Side-chain changes in a minibinder against a phosphopantetheine-binding protein

The target was a phosphopantetheine-binding protein from Burkholderiaceae.

Target sequence: MKAAIRTILSEVARLDVPVESLDDQADLYAAGLSSLATVHVMLAMENTLGIEIPDRLLTRQLFRSISSLAAAAEQIKQEQEAA

Starting minibinder: SEAAEQALEVIEKYFGGNKMAYFTAAIRFAYKMVDNGPDDPETRRFVLDMLLEVLSFAEELGADMDDVWDTIRREATSPAARAVLAEVVAEVNS

This is the structural model for those sequences.
Amino acid sequence: MKAAIRTILSEVARLDVPVESLDDQADLYAAGLSSLATVHVMLAMENTLGIEIPDRLLTRQLFRSISSLAAAAEQIKQEQEAA
Amino acid sequence: SEAAEQALEVIEKYFGGNKMAYFTAAIRFAYKMVDNGPDDPETRRFVLDMLLEVLSFAEELGADMDDVWDTIRREATSPAARAVLAEVVAEVNS
Repeated sequence: MKAAIRTILSEVARLDVPVESLDDQADLYAAGLSSLATVHVMLAMENTLGIEIPDRLLTRQLFRSISSLAAAAEQIKQEQEAA
Repeated sequence: SEAAEQALEVIEKYFGGNKMAYFTAAIRFAYKMVDNGPDDPETRRFVLDMLLEVLSFAEELGADMDDVWDTIRREATSPAARAVLAEVVAEVNS
């Protein structure tokens, strides 16, 4: 999951630093993730991973790190498979 | 700008070139973030910046600004969303 998230971020997030230079826990906003870029990341995640992010998870905190995005994506996939 | 050019790529890829569908989705996303997030200045500033970016990109990309404003006003249904809308209006008029 984290590798897929890193690929998505490199494609759409327009960070100030290479994604490769970031730890999984690094703050993406501090790395240059803009407000509107979070929309682009959300869209790319949904289309690439085949998930629909529920409204309760759409918070600023979701986009804080590679780890937060990956954990949310794994949880959503598990919930979709259980439905 | 480079940021607006990337938005065009997103519009083409995910919305089939429909600019208003993209802006509507972005506006709804912004209001969901303020509704679902903690009630703090950081979240409110983040959402304010997002809506200001929507307005800037909509103008740069030649969208119908009356439609964009109508959507921004219409989608602000909660007290938190209405408060952010008031801040957007104030910022634009400064």

Nothing was measured in a lab: the structures were predicted, and every outcome was judged from the computed interface.

Changing the binder's glutamate 53 to lysine improved the modelled interface. In the third helix, lysine still rested against the target's Leu36 but lost glutamate's hydrogen bond to that residue's backbone. Elsewhere on the binder, Glu9 took over a salt bridge to target Arg14 from Glu2, and Asp49 replaced the Phe46 backbone in bonding to target Ser35, so the benefit may have been indirect. This variant became the parent sequence, the basis for further changes and comparisons.

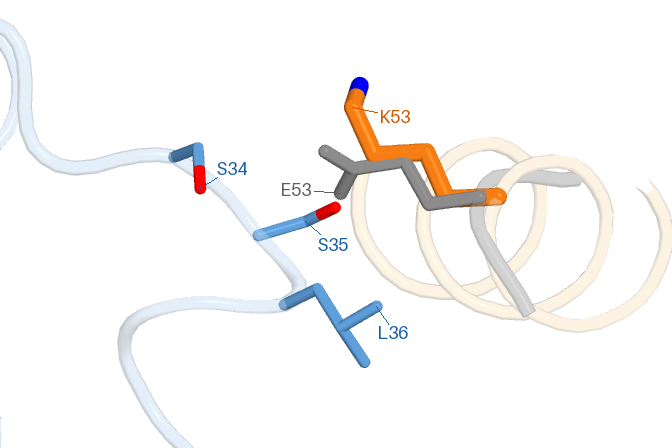
Glutamate 53 to lysine beside target Ser34, Ser35 and Leu36, with the old side chain gray, the new one orange and target residues blue. In every panel, a dashed line is a polar contact in that particular model; the discussion ignores those that don't recur across predictions.

Methionine 33 to valine, together with phenylalanine 57 to valine, was predicted to be beneficial. In the second helix, Val33 kept contact with target Thr59 but no longer reached Phe63. In the third, Val57 only grazed target Leu36, where phenylalanine had packed. Binder Lys32 also settled against target Leu58. Smaller side chains may have let the helices seat better, though neither change could be credited alone. Both entered the parent sequence.

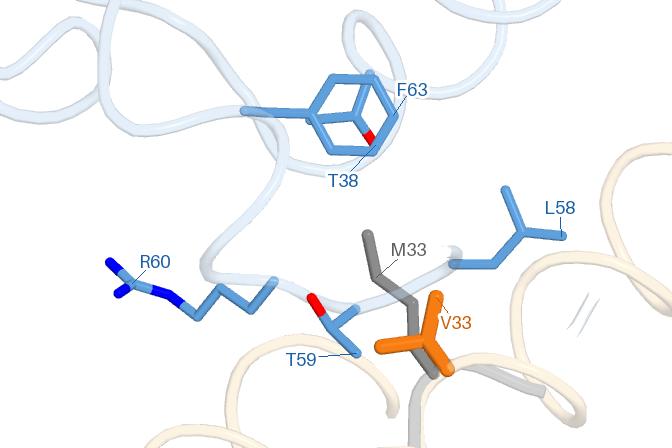
Methionine 33 to valine near target Leu58, Thr59, Arg60 and Phe63.

A variant combining phenylalanine 29 to methionine with lysine 53 to alanine ranked about level with the parent sequence and was not kept. Methionine, flexible and hydrophobic, preserved the second helix's contacts with target Thr38, Val39, Met42 and Phe63. It missed the target's Leu58, which binder Val33 picked up. Alanine still touched target Leu36, suggesting that this contact did not need a long side chain.

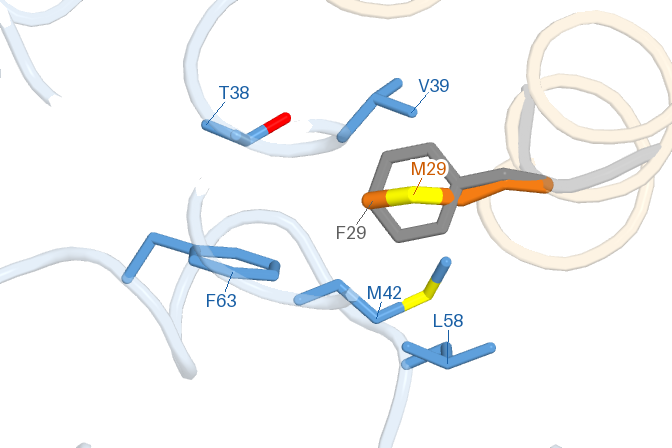
Phenylalanine 29 to methionine among target Thr38, Val39, Met42, Leu58 and Phe63.

With tyrosine 22 changed to threonine and glutamate 42 to tryptophan, the modelled interface deteriorated. The short threonine in the second helix lost both tyrosine's packing and its hydrogen bond with target His40. Tryptophan in the third helix lay against target Arg60 but could not replace glutamate's salt bridge. Either loss could have been responsible, and the pair was dropped.

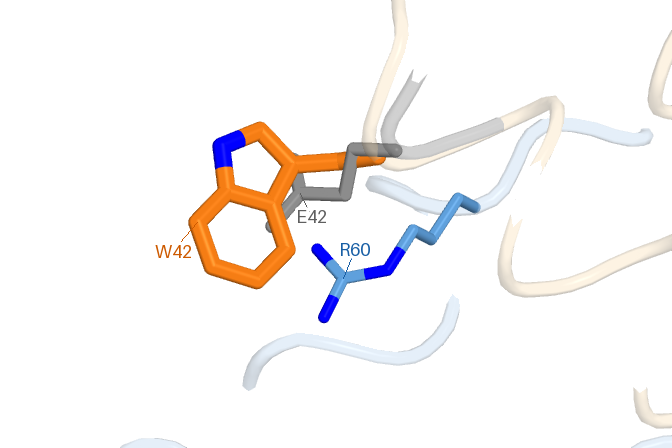
Glutamate 42 to tryptophan beside target Arg60.

Methionine 65 to isoleucine was predicted to be neutral. Neither side chain made lasting contact with the target from this position in the fourth helix, which probably explained the indifference. The parent sequence kept methionine.

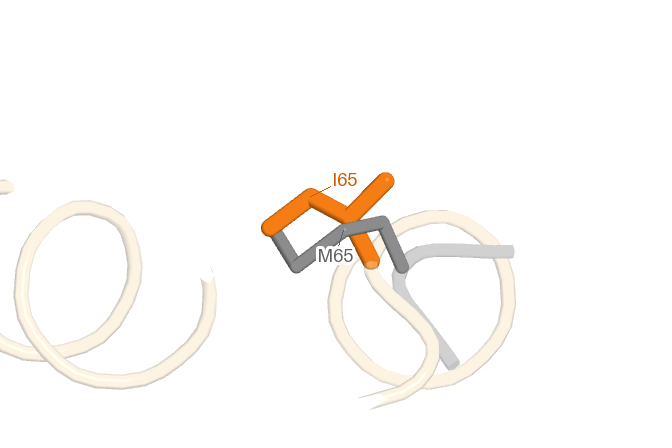
Methionine 65 to isoleucine, with no target residue close enough to draw.

Changing lysine 32 to tyrosine was predicted to impair binding. From the second helix, both residues leaned on the target's Asp55 and Leu58, but only lysine could form a salt bridge with the aspartate. Because the packing partners were unchanged, the lost charge pair was the likely cause. Lysine stayed.

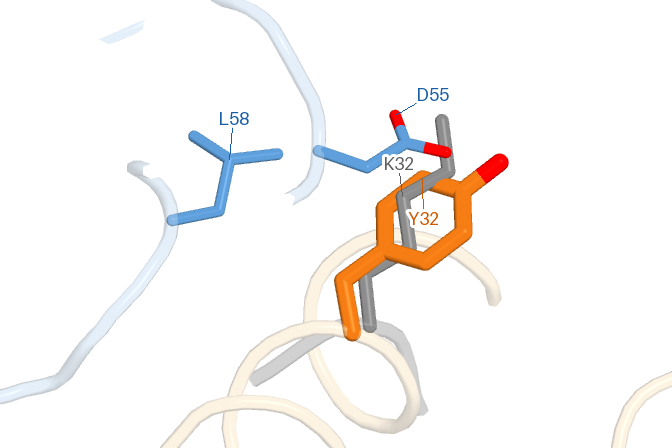
Lysine 32 to tyrosine beside target Asp55 and Leu58.

Glutamate 9 to aspartate, in the first helix, left the ranking about the same and was not adopted. The shorter acid hardly reached target Arg14, and the salt bridge disappeared. This charge pair apparently contributed little, a reminder that salt bridges differ in value.

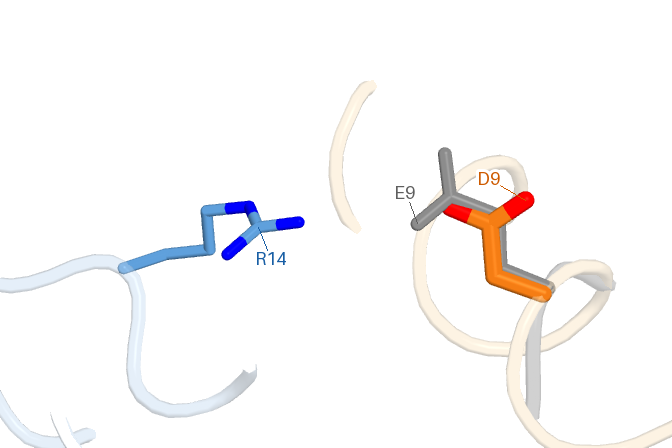
Glutamate 9 to aspartate near target Arg14.

Methionine 50 to isoleucine was predicted to be harmless, though it was not carried forward. In the third helix, methionine had touched target Ser35 and Leu36 and made a backbone hydrogen bond with the serine. Isoleucine kept only the packing against that serine, so the other contacts seemed dispensable.

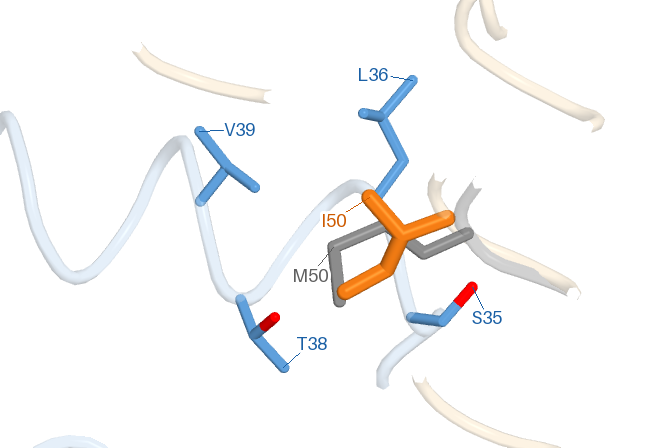
Methionine 50 to isoleucine near target Ser35, Leu36, Thr38 and Val39.

When valine 33 was changed to phenylalanine, the variant ranked far lower. Valine had touched just Thr59 on the target, whereas the ring also reached Leu58, Arg60 and Phe63. A longer list of contacts need not mean a better fit: the rigid ring may have crowded this part of the interface. Valine remained in place.

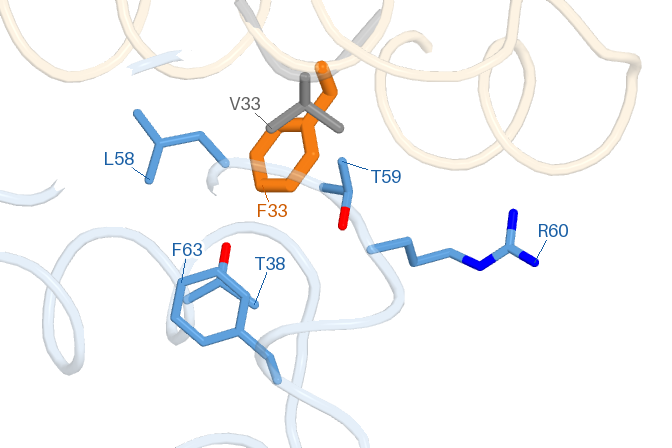
Valine 33 to phenylalanine among target Thr38, Leu58, Thr59, Arg60 and Phe63.

Tyrosine 22 to arginine was predicted to be strongly deleterious and was set aside. Arginine still hydrogen-bonded to target His40, but its packing moved from that histidine to target Leu36. A hydrogen bond alone therefore seemed insufficient. The aromatic ring's fit against the histidine probably mattered, and the added charge may also have been unwelcome.

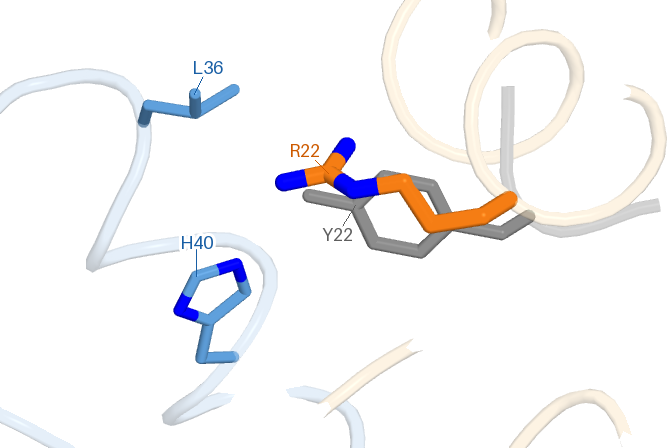
Tyrosine 22 to arginine beside target Leu36 and His40.

Changing valine 33 to tryptophan made the modelled interface deteriorate sharply. The indole extended beyond the target's Thr59 to its Thr38, Arg60 and Phe63. Although binder Lys13 gained a salt bridge to target Glu11, the binder's Tyr14, Phe46 and Met50 lost contact with the target's Leu43, Arg60 and Leu36, respectively. As with phenylalanine, excess bulk was a plausible cause, and the change was rejected.

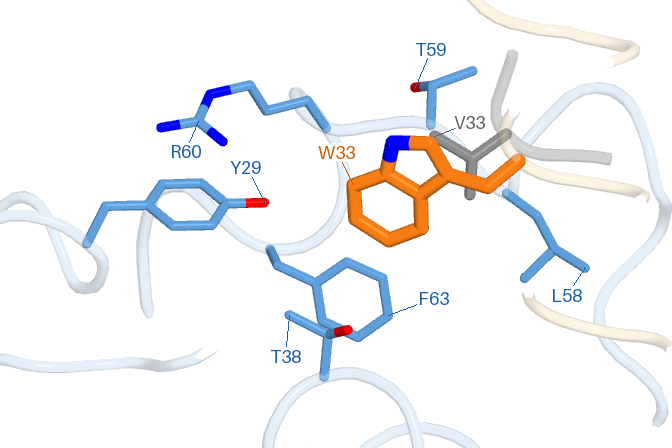
Valine 33 to tryptophan among target Tyr29, Thr38, Leu58, Thr59, Arg60 and Phe63.

Lysine 32 to asparagine, paired with phenylalanine 46 to tyrosine, was predicted to be very harmful. Asparagine traded the salt bridge for hydrogen bonds to the backbone of target Asp55 and Leu58. In the third helix, tyrosine retained the packing against target Tyr29, Ser35, Thr38 and Arg60 and added hydrogen bonds to Tyr29 and Thr38. The lost charge or the cost of burying a hydroxyl may have outweighed these new bonds, but the effects could not be separated. Neither change was kept.

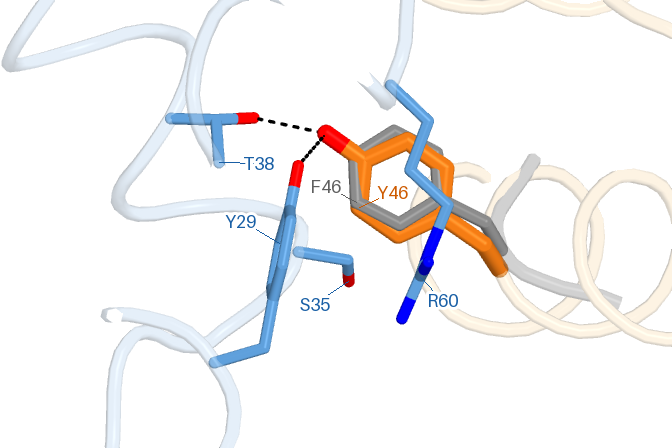
Phenylalanine 46 to tyrosine among target Tyr29, Ser35, Thr38 and Arg60.

Methionine 50 to histidine ranked lower than the parent sequence and was discarded. Histidine still touched target Ser35 and Leu36 and hydrogen-bonded to the serine's backbone, while binder Ala26 lost contact with target Val39. Since isoleucine had been tolerated, this position may have suited an aliphatic side chain better than a polar ring.

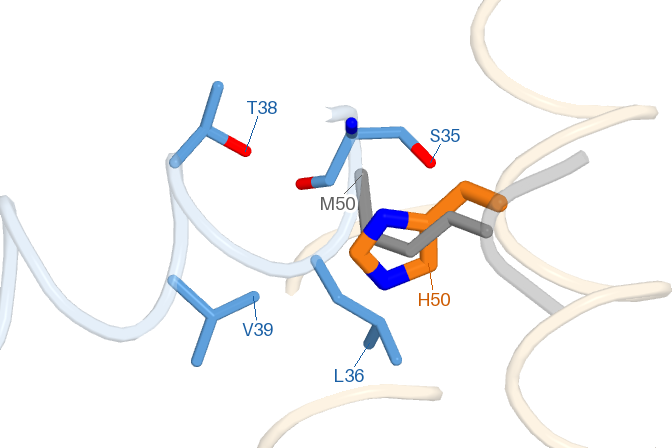
Methionine 50 to histidine near target Ser35, Leu36, Thr38 and Val39.

Together, valine 10 to lysine and glutamate 42 to tryptophan were predicted to impair binding. In the first helix, lysine kept valine's contact with target His40 and added target Val12, while binder Glu9 lost its pairing with target Arg14. Tryptophan gave up the salt bridge to target Arg60 and scarcely met that residue. Both variants containing Trp42 had ranked lower, which cast suspicion on it without isolating it. The parent sequence stood.

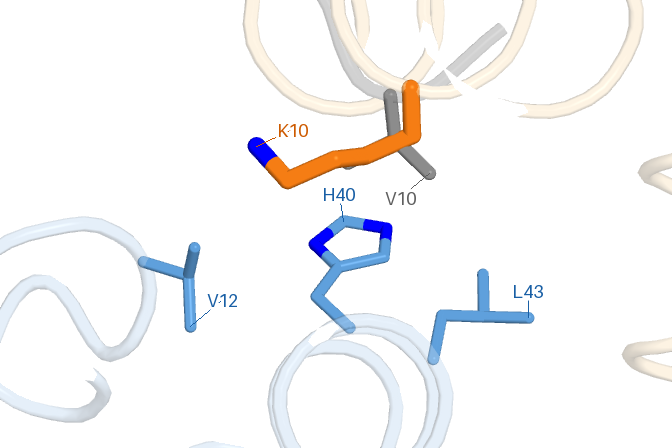
Valine 10 to lysine near target Val12, His40 and Leu43.

A variant with valine 10 changed to tryptophan and phenylalanine 15 to tryptophan ranked much lower. Trp10 spread from the target's His40 onto its Val12, Leu43 and Ala44, but Trp15 largely lost phenylalanine's contact with target Leu43. Binder Tyr14 also came away from target Leu43 and Asn47. The larger rings may have disturbed the seating of the first helix, and neither was retained.

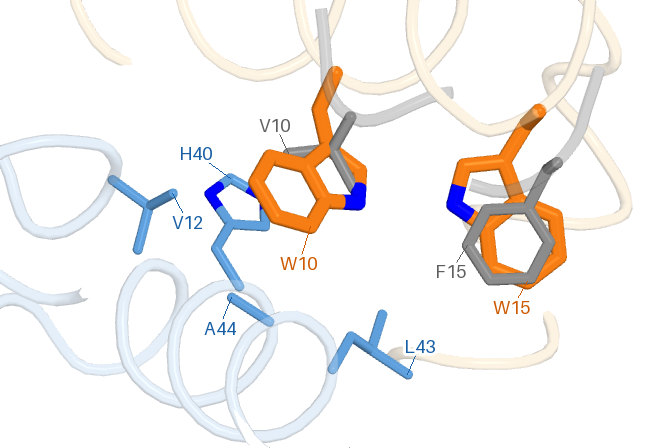
Valine 10 to tryptophan and phenylalanine 15 to tryptophan near target Val12, His40, Leu43 and Ala44.

Valine 10 to isoleucine with lysine 53 to glutamate was predicted to be neutral, leaving the parent sequence as it was. Both positions kept their partners, target His40 and Leu36 respectively. The contacts did not explain why restoring glutamate carried no evident cost in this pair when replacing it had helped earlier.

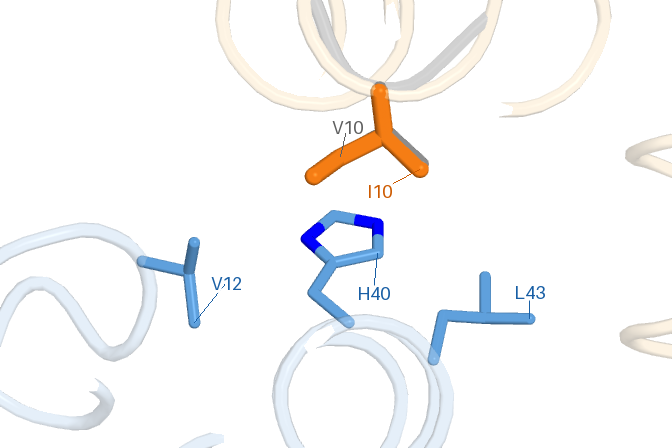
Valine 10 to isoleucine near target Val12, His40 and Leu43.

Glycine 37 to aspartate was predicted to improve binding. This residue, in the loop after the second helix, only brushed target Thr59 before and after. Nearby, however, binder Val33 gained contact with target Leu58, and binder Asn36 met target Arg56 and hydrogen-bonded to the backbone of target Leu58. Replacing a flexible glycine may have steadied the end of the helix. The change joined the parent sequence.

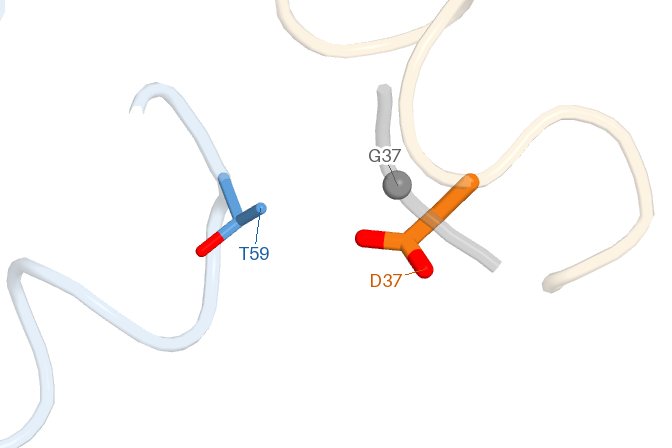
Glycine 37 to aspartate near target Thr59.

Changing valine 54 to threonine made no clear difference to the modelled interface. These similarly shaped side chains both made only glancing contact with target Leu36 from the third helix, so the hydroxyl probably had little to disturb. Valine was retained.

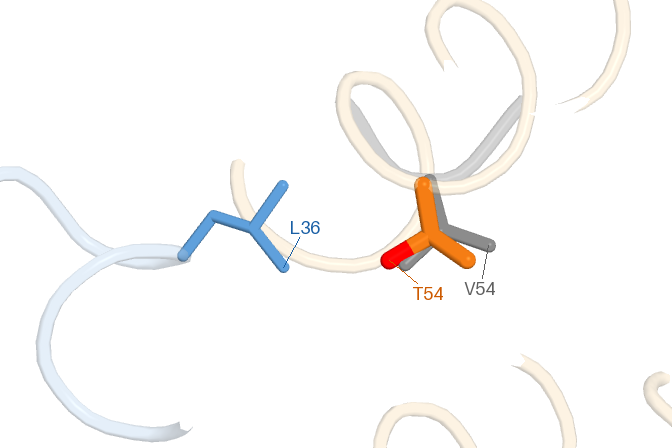
Valine 54 to threonine near target Leu36.

Threonine 43 to valine, combined with methionine 50 to isoleucine, ranked alongside the parent sequence and was not taken up. Position 43, in the third helix, remained at the fringe of target Arg60, and isoleucine again kept only its packing against target Ser35. Binder Asp49 lost its hydrogen bond to that serine, perhaps offset by new contacts from binder Tyr22 and Asn36 to target Leu43 and Thr59, respectively.

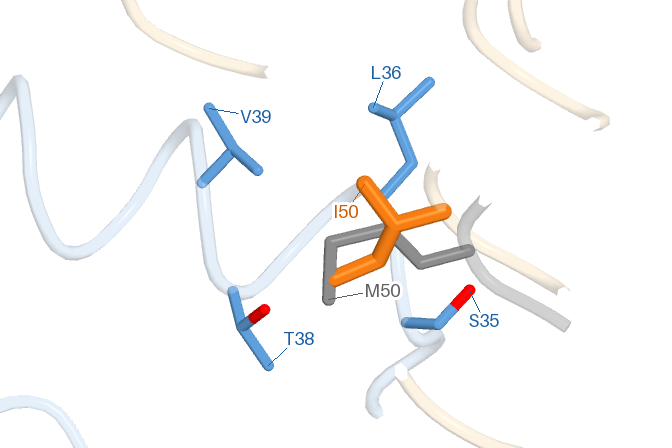
Methionine 50 to isoleucine beside target Ser35, Leu36, Thr38 and Val39.

The best design overall carried methionine 33 to valine, glycine 37 to aspartate, glutamate 53 to lysine and phenylalanine 57 to valine. It ranked far higher than the start, and its interface was predicted with confidence.

Final sequence: SEAAEQALEVIEKYFGGNKMAYFTAAIRFAYKVVDNDPDDPETRRFVLDMLLKVLSVAEELGADMDDVWDTIRREATSPAARAVLAEVVAEVNS

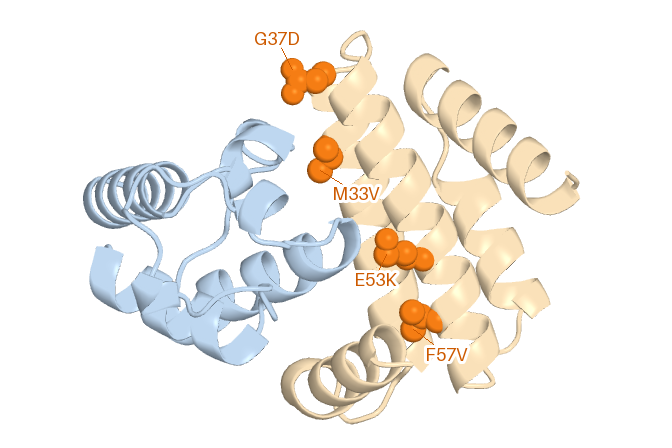
The final complex, with the target pale blue, the binder pale orange and side chains that differ from the start as orange spheres.

Against this target, the predictions favored a hydrophobic center, with binder Phe29 on the target's Thr38, Val39, Met42, Leu58 and Phe63, and binder Phe46 on its Tyr29, Ser35, Thr38 and Arg60. Methionine appeared acceptable at binder position 29. Around this center, they favored tyrosine at 22 against target His40, lysine at 32 paired with target Asp55 and, less certainly, glutamate at 42 paired with target Arg60. Compact side chains suited binder positions 10 and 33, with Tyr14 and Phe15 covering target Leu43 and methionine or isoleucine at 50 meeting target Ser35. Aspartate was preferred to glycine at loop position 37, while the support for Lys53 was mixed and Val57 was never tested alone.

The predictions disfavored aromatic bulk at binder position 33, arginine at 22, histidine at 50, paired tryptophans at 10 and 15, and loss of the positive charge at 32. Extra contacts did not rescue variants that appeared to crowd the interface or gave up its useful charge pairs.